Client: The target is a YCII-related domain-containing protein: MLIVFSAVKSTDVYKDALARAKVHPAVIEALGSPITEGFLVSGNTNVNGAAGEANLSVPIAGPKGKGTIYAAARKSLGQWNYSGLVVEIANTHQRIDLLQRPAPTNSP

The starting nanobody, numbered sequentially like the target, is: EVQLQASGGGLVQAGGSLRLSCAASGSFFIFRTTAWYRQSPGKERELVAKSRDGETTYADSVKGRFTISNDAAKNTVDLQMNSLKPEDTAVYYCNAIVIYFDDGELRYSSVWGQGTQVTVSS

Consultant: Every structure and effect on binding here is computed rather than measured.

Client: In the binder, R32 forms a salt bridge with target E88, I99 touches target Y70, and L106 meets target Y70 and R95. What does R32K/I99L/L106F do to the strength of the complex?

Consultant: It is predicted to weaken it, so the starting design remains the incumbent. No reliable pose emerges. Reshaping two side chains around target Y70 may spoil the fit, but no single mutation can be blamed.

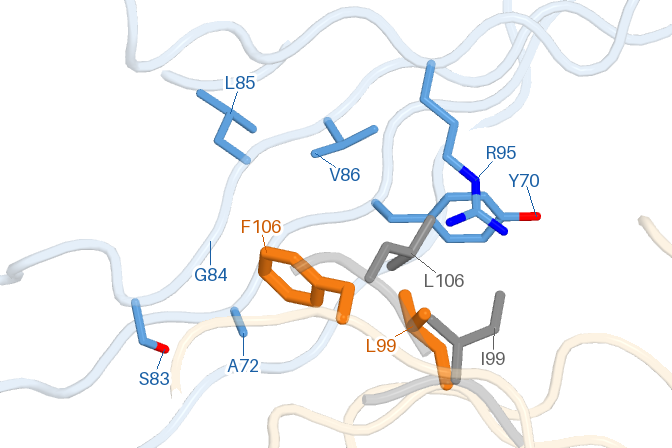
L106F and I99L are overlaid on the earlier pose near target Y70 and R95, with old side chains gray, new ones orange and target residues blue. Here and below, any dashes link polar atoms that lie close in one sampled model; only those that persist from model to model count as bonds in the text.

Client: Binder I30 lies against target N55, L56, S57 and Y70, G54 grazes target L40, and F101 covers target Y70, A72, G84 and V86. Is the binder worse after I30L/G54W/F101T?

Consultant: Yes, it is predicted to bind worse, and its placement is uncertain. One possible cause is that small, polar threonine cannot cover the phenylalanine's largely hydrophobic patch.

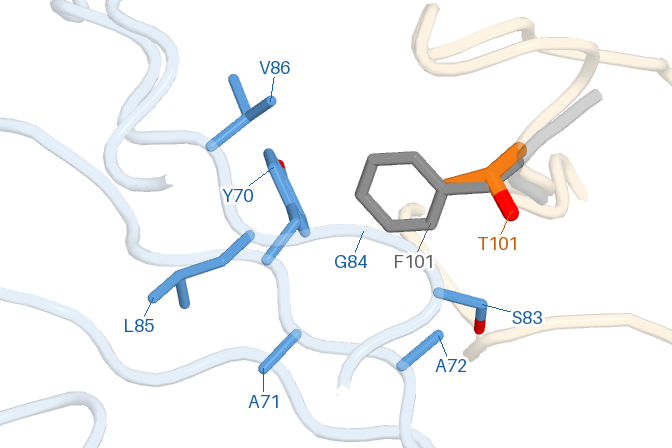
F101T is overlaid on the earlier pose beside target Y70, A72 and V86.

Client: Should I prioritize G54Y/I99V, which changes the glycine near target L40 and the isoleucine on target Y70?

Consultant: Yes, predicted binding rises, and this mutant becomes the incumbent. Binder Y54 rests on target L40 and P59, while V99 still meets target Y70. The ring probably buries nonpolar surface that glycine leaves open, though valine may contribute.

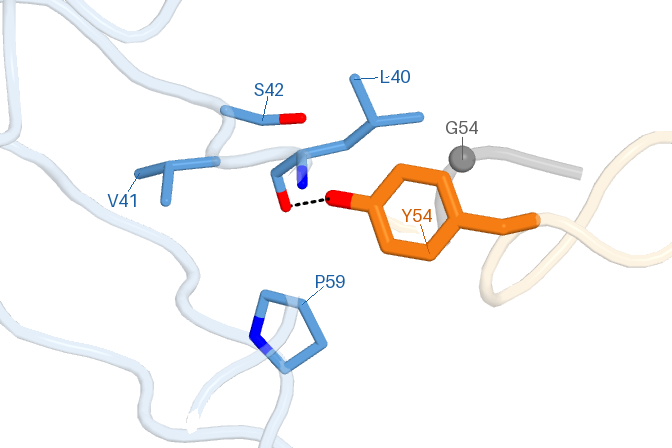
G54Y is shown with target L40, V41, S42 and P59.

Client: What does R32E, at the salt bridge to target E88, do to the complex?

Consultant: It weakens it greatly in the prediction, leaving no dependable pose. Reversing the charge likely turns attraction to target E88 into repulsion.

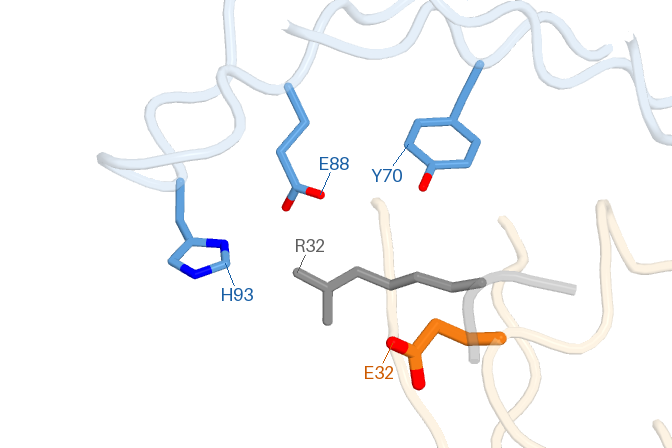
R32E is shown near target Y70, E88 and H93.

Client: Binder I30 sits on the target strand around L56, Y54 covers target L40 and P59, and Y108 hydrogen-bonds to target E88 and touches its R95. Is I30G/Y54G/Y108R worse than the incumbent?

Consultant: Yes, modelled binding is worse, with no settled pose. The glycines presumably remove packing, and arginine may be repelled by target R95.

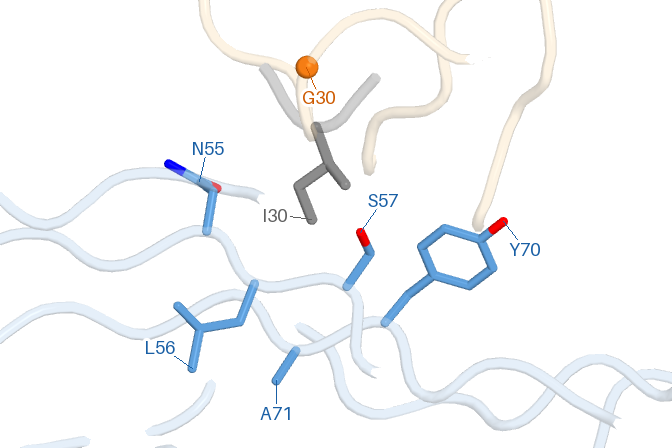
I30G appears with target N55, L56, S57 and Y70.

Client: Should I prioritize Y54T/Y108F, which replaces those same two tyrosines?

Consultant: There is no particular reason to; predicted binding is about the same, and the incumbent stays. Binder T54 makes no lasting contact, F108 lies against target E88 and R95 without the hydrogen bond, and L106 gains target V86. Losses and gains may cancel.

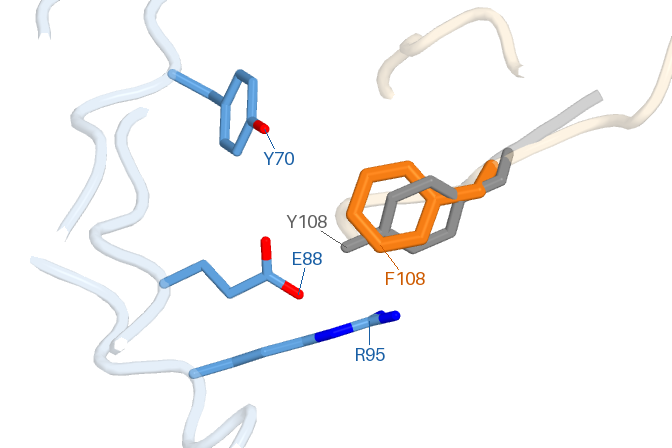
Y108F appears with target Y70, E88 and R95.

Client: Binder F28 touches target N46 and E53, and Y108 still engages target E88 and R95. What does F28Y/Y108P do to the complex?

Consultant: It is predicted to weaken it sharply, and no trustworthy pose results. Proline removes the ring and a backbone hydrogen-bond donor, which could distort CDR3, although F28Y may share the blame.

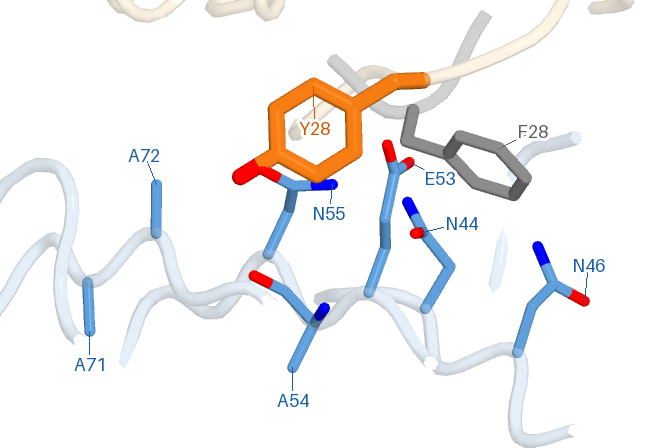
F28Y is overlaid on the earlier pose near target N44, N46, E53 and N55.

Client: Binder S51, in CDR2, has no consistent target contact. Is the binder worse after S51W?

Consultant: No, it is predicted to bind better and becomes the incumbent. W51 only brushes target S42, but the pose shifts: binder Y54 now also contacts target V41 and S42 and hydrogen-bonds to the latter's backbone. The benefit seems indirect, through better seating of the tyrosine.

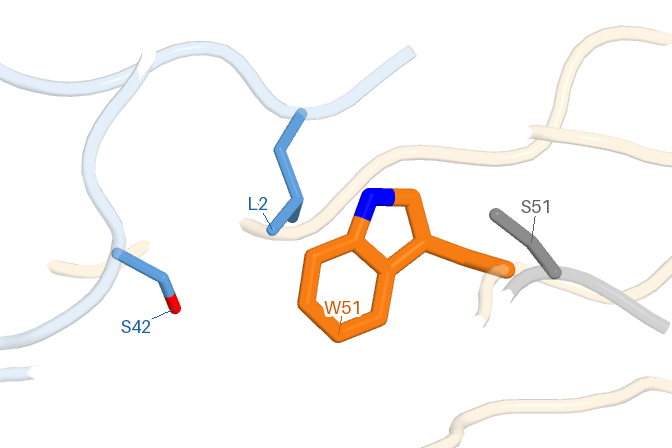
S51W is shown with target L2 and S42.

Client: Binder F29 skims target N44 and N55, and R32 pairs with target E88. Should I prioritize F29N/R32K?

Consultant: Yes, computed binding rises, and both mutations carry forward. K32 keeps the salt bridge, N29 grazes target N44, and binder F28 gains packing against target N44, N46 and N55. Removing a bulky neighbor may let that ring settle. R32K also appears in the first mutant, so its own effect is unclear.

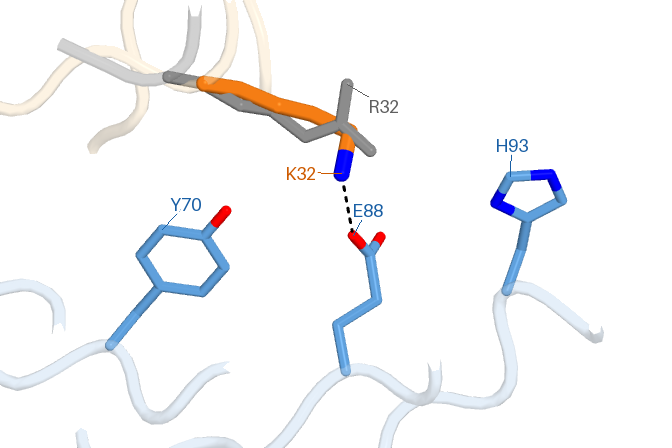
R32K is shown near target Y70, E88 and H93.

Client: Binder F28 now meets target N44, N46, E53 and N55, while F101 covers target Y70, A71, A72, G84 and V86. What does F28W/F101R do to the complex?

Consultant: It weakens it severely in the prediction, with no convincing pose. Burying arginine's charge on a hydrophobic patch is probably costly, and tryptophan may be too large for its site.

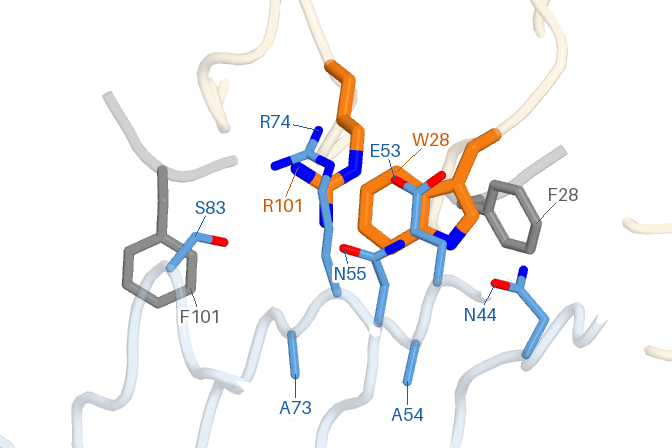
F101R and F28W are overlaid on the earlier pose near target N44, E53, N55, R74 and S83.

Client: Binder I30 touches target N55, L56 and Y70, and K32 pairs with target E88. Binder Y54 contacts target L40, V41 and P59 and hydrogen-bonds to its S42 and S57. Is I30F/K32N/Y54H worse than the incumbent?

Consultant: Yes, it is predicted to bind far worse and cannot be placed reliably. Neutral asparagine cannot form the salt bridge, and the two new rings may fit poorly.

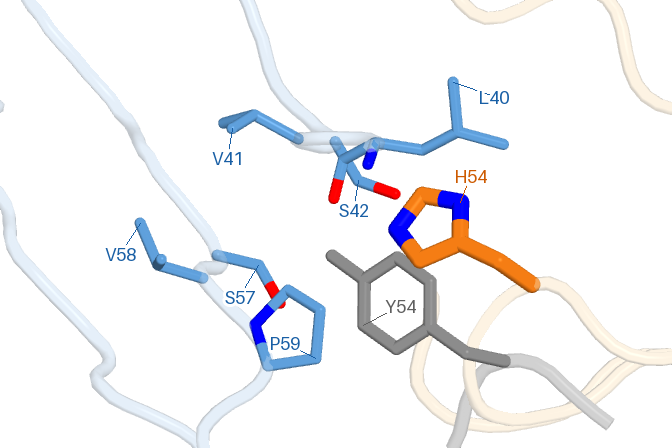
Y54H appears with target L40, S42, S57 and P59.

Client: Should I prioritize Y54W alone, replacing the tyrosine bonded to those two target serines?

Consultant: No, deprioritize it; predicted binding falls. The pose shifts, putting W54 against target G38, P59, I60, A61 and K66, and the serine hydrogen bonds disappear. A larger ring apparently cannot replace tyrosine's combination of shape and hydroxyl.

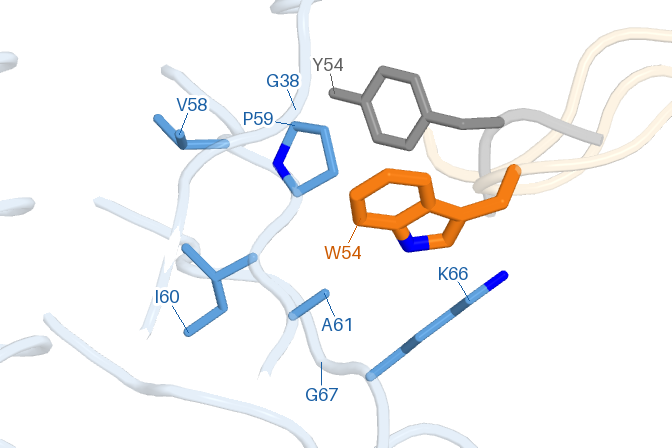
Y54W appears with target G38, P59, I60, A61 and K66.

Client: With binder F28 among the target's asparagines and F101 on the patch around target Y70 and V86, what does F28Y/F101L do to the complex?

Consultant: It is predicted to weaken it greatly. Yet both positions keep their partners, Y28 adds a hydrogen bond to target N46, and binder A72 reaches target F5. Binder Y54 loses a hydrogen bond to target S42, and leucine may cover less surface than a flat ring, but the contacts hardly explain so large a drop.

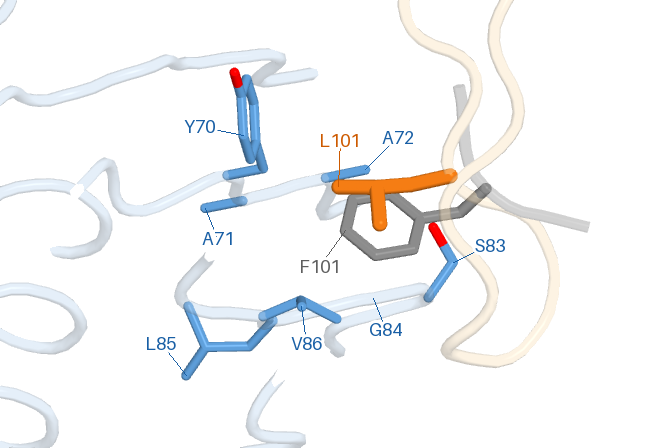
F101L is shown with target Y70, A72, G84 and V86.

Client: Binder T33, in CDR1, makes no stable contact with the target. Is the binder worse after T33S?

Consultant: No, modelled binding improves, giving a new incumbent. S33 has no stable contact either, and binder D53 comes close to the like-charged target E88, so the contacts do not account for the gain.

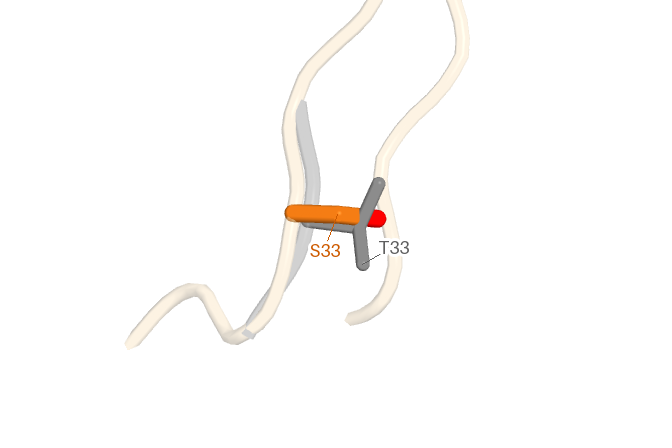
T33S is shown with no target residue near enough to draw.

Client: Binder T56 and D103 have no regular target partners, while Y108 hydrogen-bonds to target E88. Should I prioritize T56I/D103G/Y108F?

Consultant: No, predicted binding falls steeply. I56 and G103 remain unengaged, and F108 rests on target E88. Binder W51 and N70 pick up target M1 and I3 respectively, while binder Y54 loses a hydrogen bond to target S42 and packing against target S57. Since an earlier mutant tolerates Y108F, the other two mutations may be disturbing the loops.

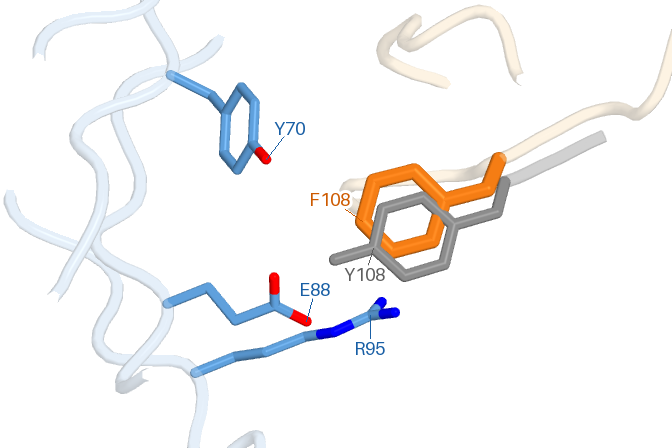
Y108F is shown beside target Y70, E88 and R95.

Client: Binder Y54 spans the target's L40, S42, S57 and P59 site, and V99 touches target Y70. What does Y54G/V99D do to the complex?

Consultant: It is expected to weaken it drastically, and no credible pose emerges. Glycine gives up the tyrosine's packing and hydrogen bonds, while aspartate probably pays to shed water against an aromatic ring.

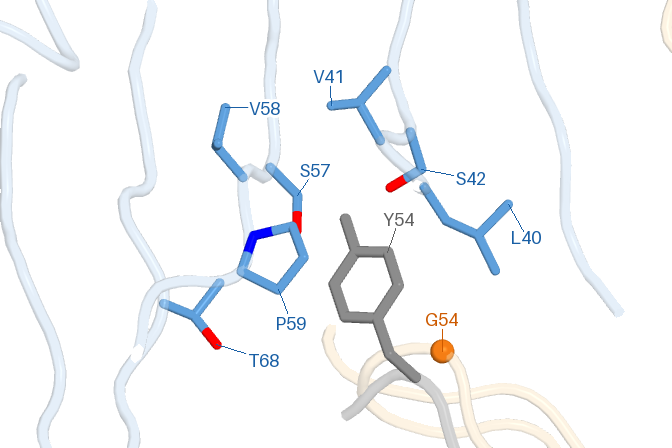
Y54G is overlaid on the earlier pose near target L40, S42, S57 and P59.

Client: Binder R107 and S110 lack persistent target contacts, and Y108 bonds to target E88. Is R107E/Y108F/S110D worse than the incumbent?

Consultant: No, it is predicted to bind better and takes over. F108 lies against target E88 and R95, E107 lightly touches that arginine, and D110 stays unengaged, while binder F28 loses target N46. A more negative CDR3 may suit target R95, though no mutation is isolated.

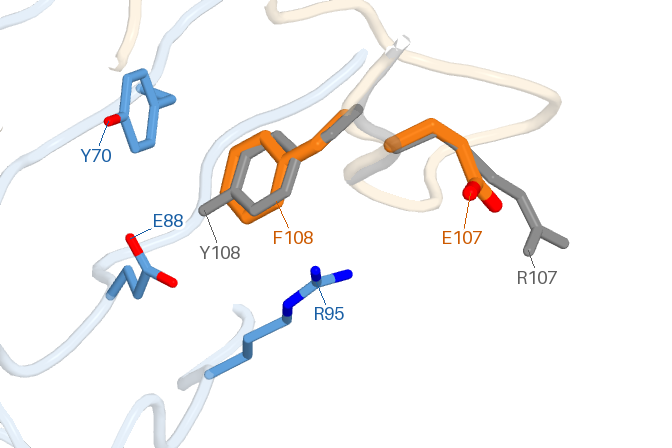
Y108F and R107E are shown with target Y70, E88 and R95.

Client: Which design is best overall?

Consultant: That last mutant, with far better predicted binding than the start and a confidently modelled interface. It carries F29N/R32K/T33S/S51W/G54Y/I99V/R107E/Y108F/S110D: EVQLQASGGGLVQAGGSLRLSCAASGSFNIFKSTAWYRQSPGKERELVAKWRDYETTYADSVKGRFTISNDAAKNTVDLQMNSLKPEDTAVYYCNAIVVYFDDGELEFSDVWGQGTQVTVSS

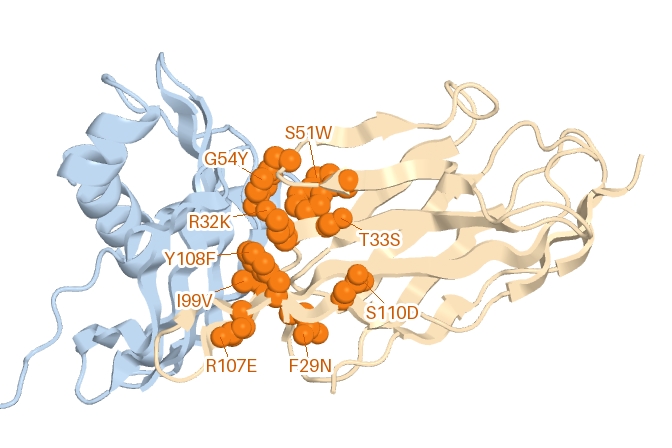
The final complex shows the target in pale blue and the binder in pale orange, with side chains changed from the start as orange spheres.

Client: What does this target want from a binder?

Consultant: The predictions favor hydrophobic cover over its strands. Binder I30, V99, F101 and L106 surround target Y70, with binder F28 on target N44 and N55. They favor tyrosine at binder position 54, packing and hydrogen-bonding around target S42 and S57, apparently helped by binder W51. Binder position 32 needs a positive charge for target E88, and 108 suits an aromatic ring beside target R95. In the final model, binder E55 also pairs with target K66, and the backbone of binder L106 bonds to target R95.

In the binder, the predictions argue most directly against glutamate at 32 and tryptophan at 54. Combined mutants also warn, less cleanly, against replacing F28, I30 or F101, putting aspartate at 99, or putting proline or arginine at 108.